A phenylalanine, followed in its loop by two prolines, marks this site on a cadherin domain of human protocadherin alpha-7. The binder is a 119-residue nanobody. All structures and binding changes here are computed predictions, not experimental observations.

Target sequence: DRTLYTVKLPENVSIGTLVIHPNASDLDEGLNGDIIYSFSSDVSPDIKSKFHMDPLSGAITVIGHMDFEESRAHKIPVEAVDKGFPPLAGHCTVLVEVVDVNDNAPQL

Starting nanobody: QVQLVESGGGLVQAGGTLKLSCAASGSISRILLMAWYRQAPGKQRELVASIFIDGYTNYADSVKGRFTISKDNAENTLYLRMNSLKPEDTAVYYCKAYEIEDGSLERYWGQGTQVTVSS

Predicted structure:
Amino acid sequence: DRTLYTVKLPENVSIGTLVIHPNASDLDEGLNGDIIYSFSSDVSPDIKSKFHMDPLSGAITVIGHMDFEESRAHKIPVEAVDKGFPPLAGHCTVLVEVVDVNDNAPQL
Amino acid sequence: QVQLVESGGGLVQAGGTLKLSCAASGSISRILLMAWYRQAPGKQRELVASIFIDGYTNYADSVKGRFTISKDNAENTLYLRMNSLKPEDTAVYYCKAYEIEDGSLERYWGQGTQVTVSS
């Protein structure tokens, strides 16, 4: 049961690229039934400008441009809420490490 | 931002019926889950009933068969119809909503409405 996922993305990653598909089994124990996924309430505006999370599937996709010199890493806090009674919340963090891309190659 | 306002509480004799309302207003994106909680004097707030965006409902064992949760999506209004009320149902009843706003799940509470059931 991991609370942290690490994904490496090149800074030239395409808009729409799948970052990760969080699995409910990787969150805190005790979740029941179908799961609602979201960014945690403490998520930064920077994360929301660069990533989208589908509440039903939990898929995280790129929607903004990555820039290695702006930030080498993005921490995406994730919350999952089940249909239990009471609803239970699980949490994880997705760490996106931005990889520098060498754009100095000669173009012929 | 969502604001929740409860109404419909009051004094009722045991065996009676009340219908609580919770109106949601403000900048509403997508409400995924709404619930009624209650808090009796000197006790912790407890979940009474919940209703999910897909219509799935849950109830506390102590209210099953007596209470019915429902929602009017056109009016963004949550209801709790309470039948066969008992003195132990006396409490402040609170509305809670879970809303997806710009990718994050926000939680909102109402101010509460008093329900008093006399024996």

Numbering runs sequentially along each chain, without an antibody scheme. That phenylalanine, target F85, lies against nanobody L47, N58 and A60. In CDR2, D54 pairs with target K83. In CDR3, G103 makes a main-chain hydrogen bond with target F39, and R107 pairs with target E79.

## Design 1: S50K and Y98L

Our model suggests that S50K with Y98L severely hinders recognition of the target. Originally, S50 grazes target F85 and Y98 grazes target P87. The variant cannot be placed reliably. A lysine may be unwelcome beside this nonpolar loop, but either change could be responsible.

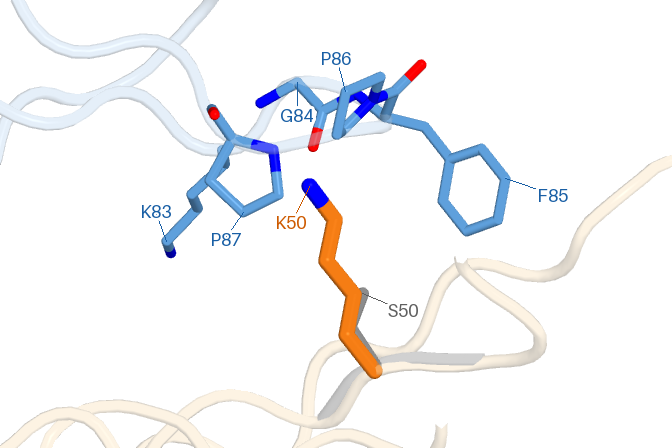
S50K overlaid on the earlier pose, with the old side chain gray, the new one orange and target residues K83 to P87 blue. Each close-up shows one of several predicted models, with close polar atoms joined by dashes; some don't hold up in repeat predictions, and the text doesn't count them.

## Design 2: F52N and G103R

Following F52N and G103R, the nanobody is predicted to bind far less tightly. No dependable pose emerges. The changes remove a ring from target I36 and K83 and add a charge where the backbone meets target F39; both could plausibly cost something.

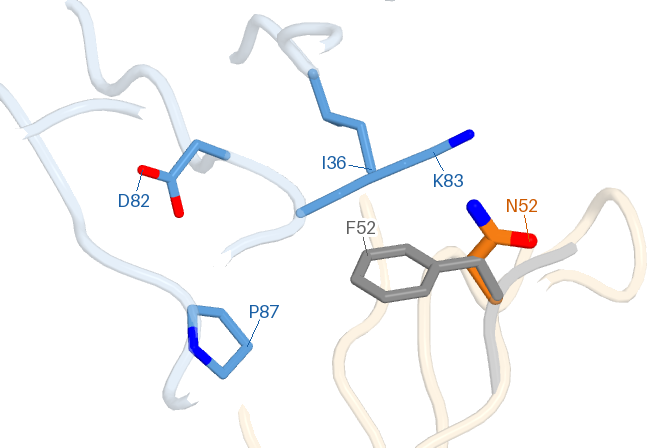
F52N overlaid on the earlier pose, near target I36, K83 and P87.

## Design 3: L33Q

The model says L33Q greatly weakens the interface. This CDR1 leucine only brushes target P87, yet with glutamine the pose becomes uncertain. So light a contact hardly explains the loss; perhaps the leucine also supports the nanobody's own loops.

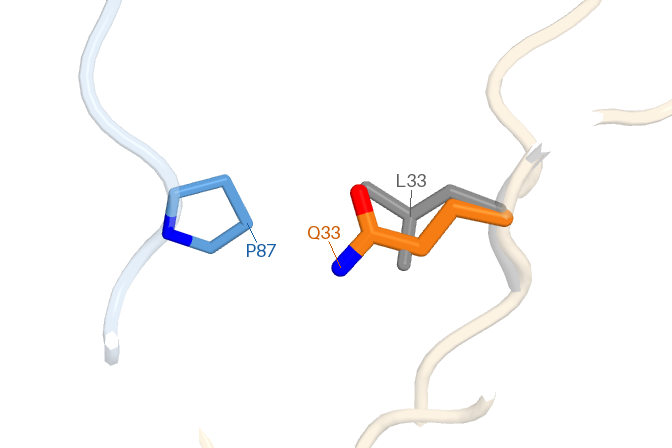
L33Q overlaid on the earlier pose, beside target P87.

## Design 4: F52W and N58R

Our model suggests that F52W with N58R enhances recognition. In CDR2, tryptophan keeps the phenylalanine's contacts with target I36 and K83 and extends to D82 and P87. Arginine, like asparagine, lies on target F85 and hydrogen-bonds to the K83 backbone. The broader ring may help, though the changes are not separated here. This becomes the current lead.

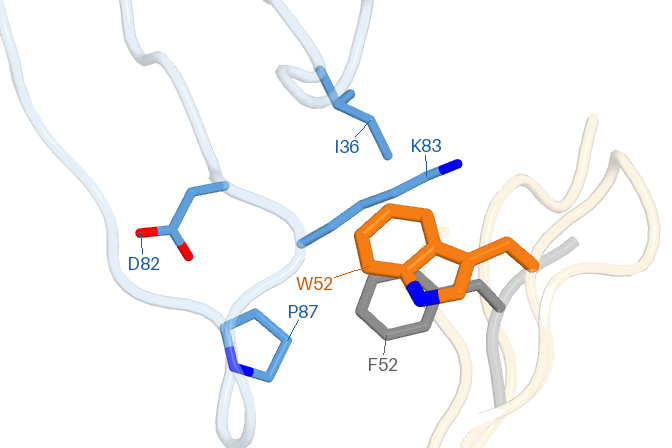
F52W beside target I36, D82, K83 and P87.

## Design 5: I100Y

With I100Y, the nanobody is expected to bind more tightly. In the current lead, this CDR3 isoleucine rests on target P55. Tyrosine covers both target S38 and P55 and hydrogen-bonds to the M53 backbone, while nanobody L105 gains target I36. A ring with a polar tip seems to suit this mixed surface, and the change is kept.

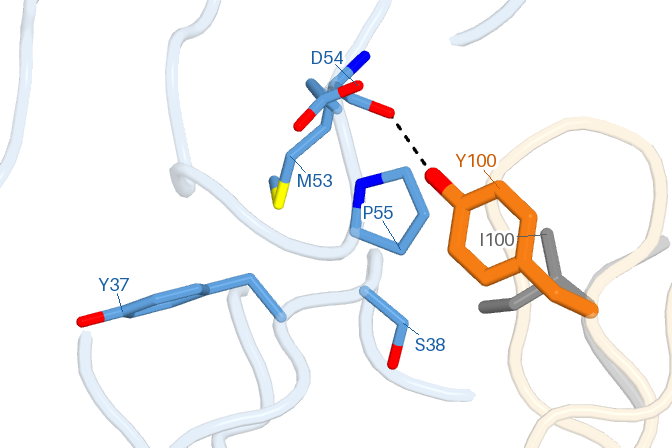
I100Y among target S38, M53 and P55.

## Design 6: Y59Q

The model says Y59Q leaves the interface about as strong as before. Either side chain at this CDR2 position merely skims target F85, which probably explains the indifference. The current lead keeps its tyrosine.

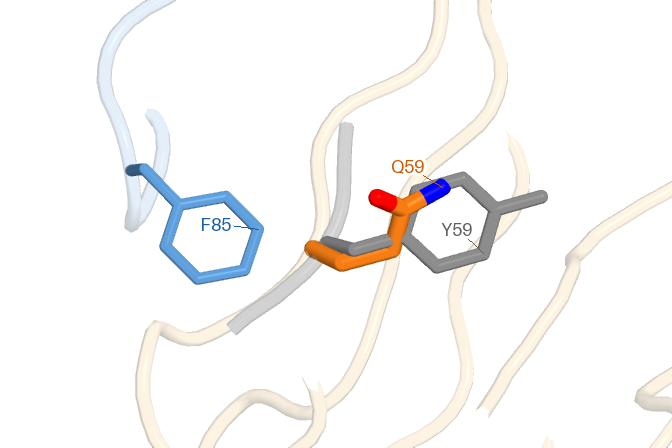
Y59Q near target F85.

## Design 7: L32V and Y100R

Our model suggests that L32V with Y100R sharply impairs recognition. In CDR1, the shorter valine gives up leucine's hold on target I36 and P55. Arginine retains tyrosine's partners, target S38, M53 and P55, and adds a hydrogen bond to the Y37 backbone. Elsewhere, nanobody S104 gains target F39, but D102 loses a salt bridge to target K48 and L105 leaves target I36. The new polar contacts apparently cannot cover these losses.

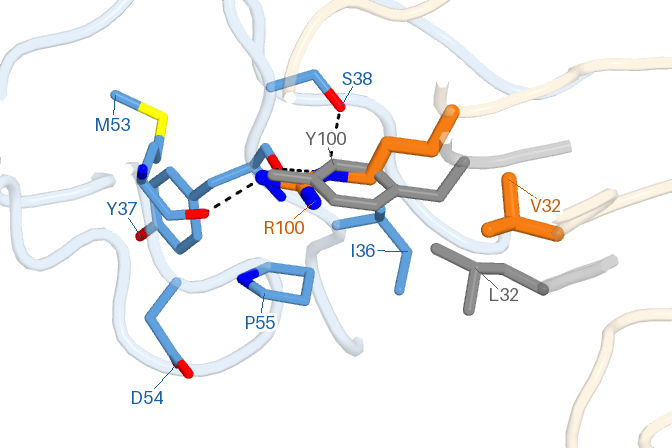
Y100R and L32V near target I36, Y37, S38, M53 and P55.

## Design 8: G103M

Following G103M, predicted binding is tighter. The main-chain hydrogen bond to target F39 survives, and methionine lays its side chain against target F39, K48 and H52. It probably fills space that glycine leaves empty. The change joins the current lead.

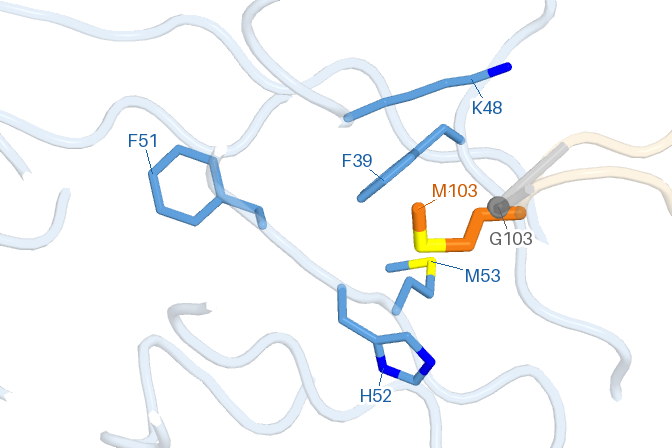
G103M among target F39, K48 and H52.

## Design 9: D54S and R107L

The model says D54S with R107L weakens the interface drastically. The salt bridges to target K83 and E79 both lose their nanobody partner, and no reliable pose remains. Lost charge pairing is the likely cause, though we cannot apportion it.

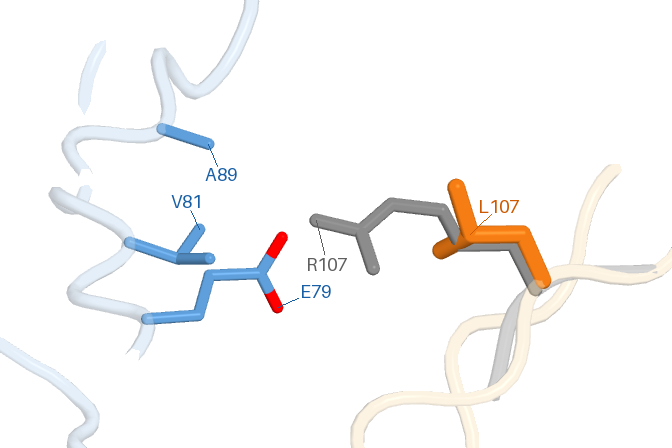
R107L overlaid on the earlier pose, near target E79, V81 and A89.

## Design 10: S104V

Our model suggests that S104V improves recognition. In CDR3, serine's hydrogen bond to target K48 gives way to valine packing against target S41, and nanobody D102 also loses a backbone hydrogen bond to K48. Such bonds may be worth little when water competes for them. The valine is carried forward.

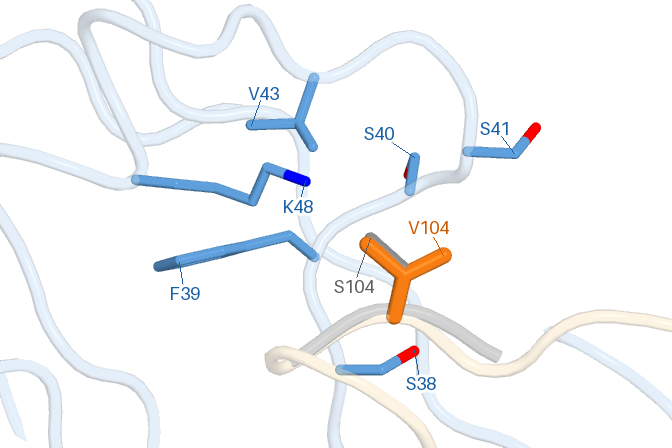
S104V near target S41 and K48.

## Design 11: I31M and E106Y

After I31M and E106Y, the nanobody is predicted to bind more tightly. Neither position, in CDR1 and CDR3 respectively, touches the target consistently before or after. Nanobody W52 even loses target I36, and D54 its salt bridge to target K83, so the contacts do not explain the gain. Both changes enter the current lead.

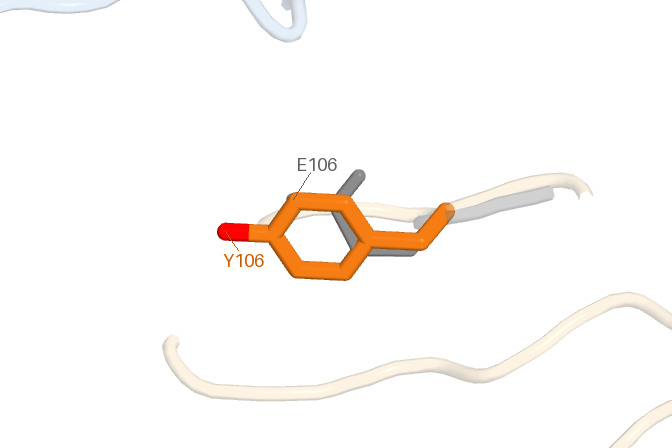
E106Y, with no target residue close enough to draw.

## Design 12: M103N and R107W

The model says M103N with R107W leaves a much weaker interface. Asparagine holds on to target F39 and reaches M53, but abandons methionine's contacts with K48 and H52. Tryptophan forfeits the salt bridge to target E79 and finds no stable substitute. Either loss could matter.

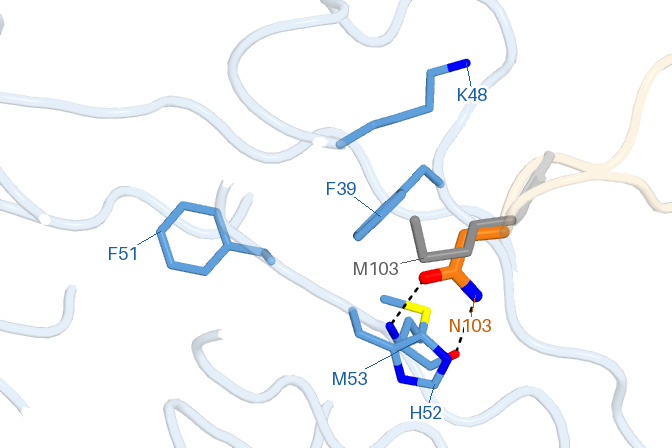
M103N among target F39, K48, H52 and M53.

## Design 13: R58N and L105Y

Our model suggests that R58N with L105Y strongly hinders recognition. Position 58 meets target F85 either way. Tyrosine at 105 spreads from target V81 onto I36 and S38, while nanobody Y100 loses target I36 and its hydrogen bond, which in the current lead goes to the target Y37 backbone. The two tyrosines may be competing for room.

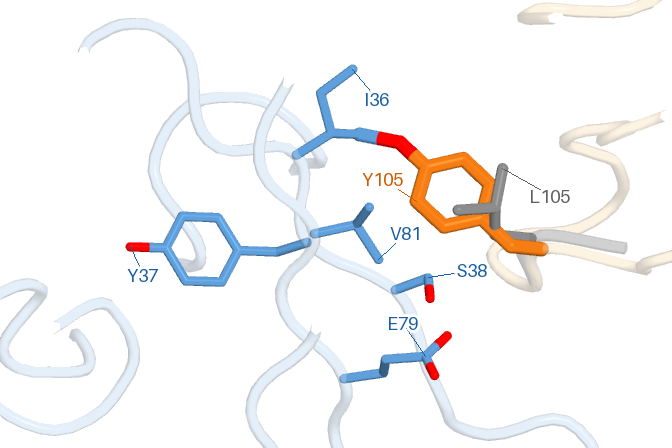
L105Y near target I36, S38 and V81.

## Design 14: Y59G and Y100T

Following Y59G and Y100T, we expect looser binding. Position 59 stays marginal to target F85, but threonine loses the ring's packing against target I36, S38 and P55 and its bond to Y37. Nanobody D54 and Y56 regain target K83, apparently without making up the difference.

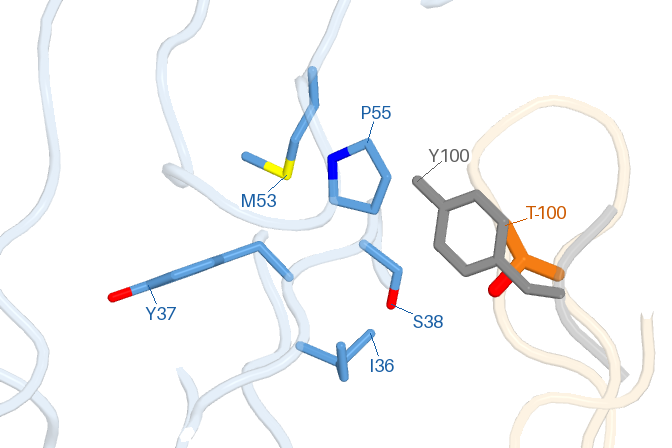
Y100T near target I36, Y37, S38 and P55.

## Design 15: Y100L and R107E

The model says Y100L with R107E weakens the interface. Of tyrosine's partners, leucine retains only target P55. Glutamate cannot replace arginine's salt bridge and may repel target E79. Meanwhile, target P87 trades nanobody L33 for W52.

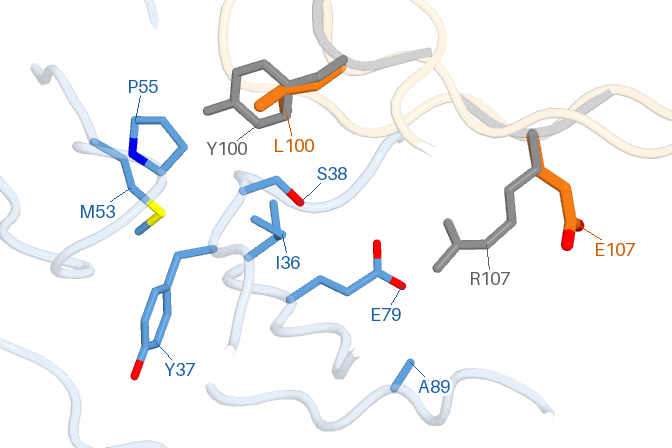
Y100L and R107E with target S38, P55 and E79.

## Design 16: Y98I and V104Y

Our model suggests that Y98I with V104Y greatly reduces recognition. Position 98 loses its glancing contact with target P87, while tyrosine at 104 extends from target S41 to F39 and S40. Despite some added packing elsewhere, nanobody Y100 loses its bond to target Y37, and D102 comes off target K48. Either change may disturb how CDR3 sits.

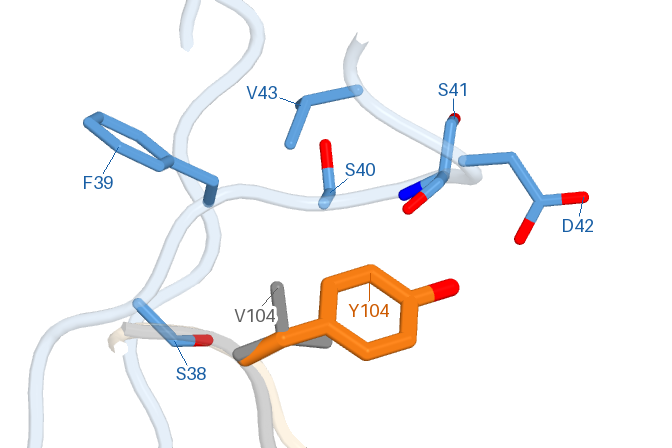
V104Y beside target F39, S40 and S41.

## Design 17: L33D and V104L

With L33D and V104L, modelled binding is far weaker. Position 33 exchanges packing on target P87 for a salt bridge with K83, and position 104 moves from target S41 to F39. The pose shifts: nanobody L32 and W52 gain contacts, but L47 and S50 leave the target's F85 loop. A new salt bridge seems poor compensation for that nonpolar patch.

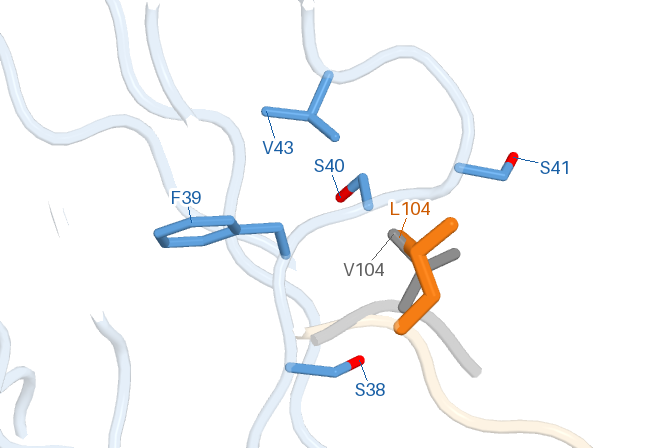
V104L near target F39 and S41.

## The final design

The best design overall is design 11, which carries I31M, F52W, N58R, I100Y, G103M, S104V and E106Y. It is predicted to bind far better than the starting nanobody, with a confidently modelled interface.

Final sequence: QVQLVESGGGLVQAGGTLKLSCAASGSISRMLLMAWYRQAPGKQRELVASIWIDGYTRYADSVKGRFTISKDNAENTLYLRMNSLKPEDTAVYYCKAYEYEDMVLYRYWGQGTQVTVSS

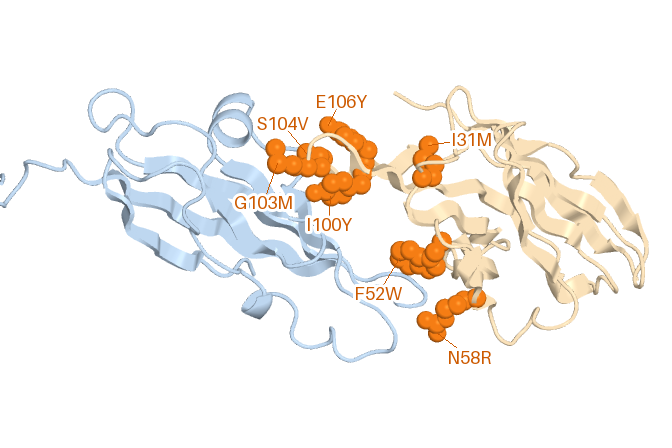
The final complex, with the target pale blue, the nanobody pale orange and side chains that differ from the start as orange spheres.

## What this target wants

The predictions favor covering the target's F85 to P87 loop with nanobody L33, L47, S50, R58 and A60, with a large aromatic at 52 against target K83. In CDR3 they favor tyrosine at 100, for packing plus a backbone hydrogen bond, methionine at 103 beside target F39 and H52, and a compact valine at 104. Each of those three is supported by a single change. Paired changes suggest, less firmly, keeping leucines at 32 and 105 and arginine at 107 opposite target E79. Nanobody D102 supplies another charge pair, with target K48, while position 59 tolerates glutamine.

The predictions disfavor a polar residue at 33 and, on the evidence of paired changes, lysine at 50, smaller side chains at 98 or 100, and extra bulk at 104 or 105. Added contacts appear to help little when they unseat nanobody Y100 or uncover target F85.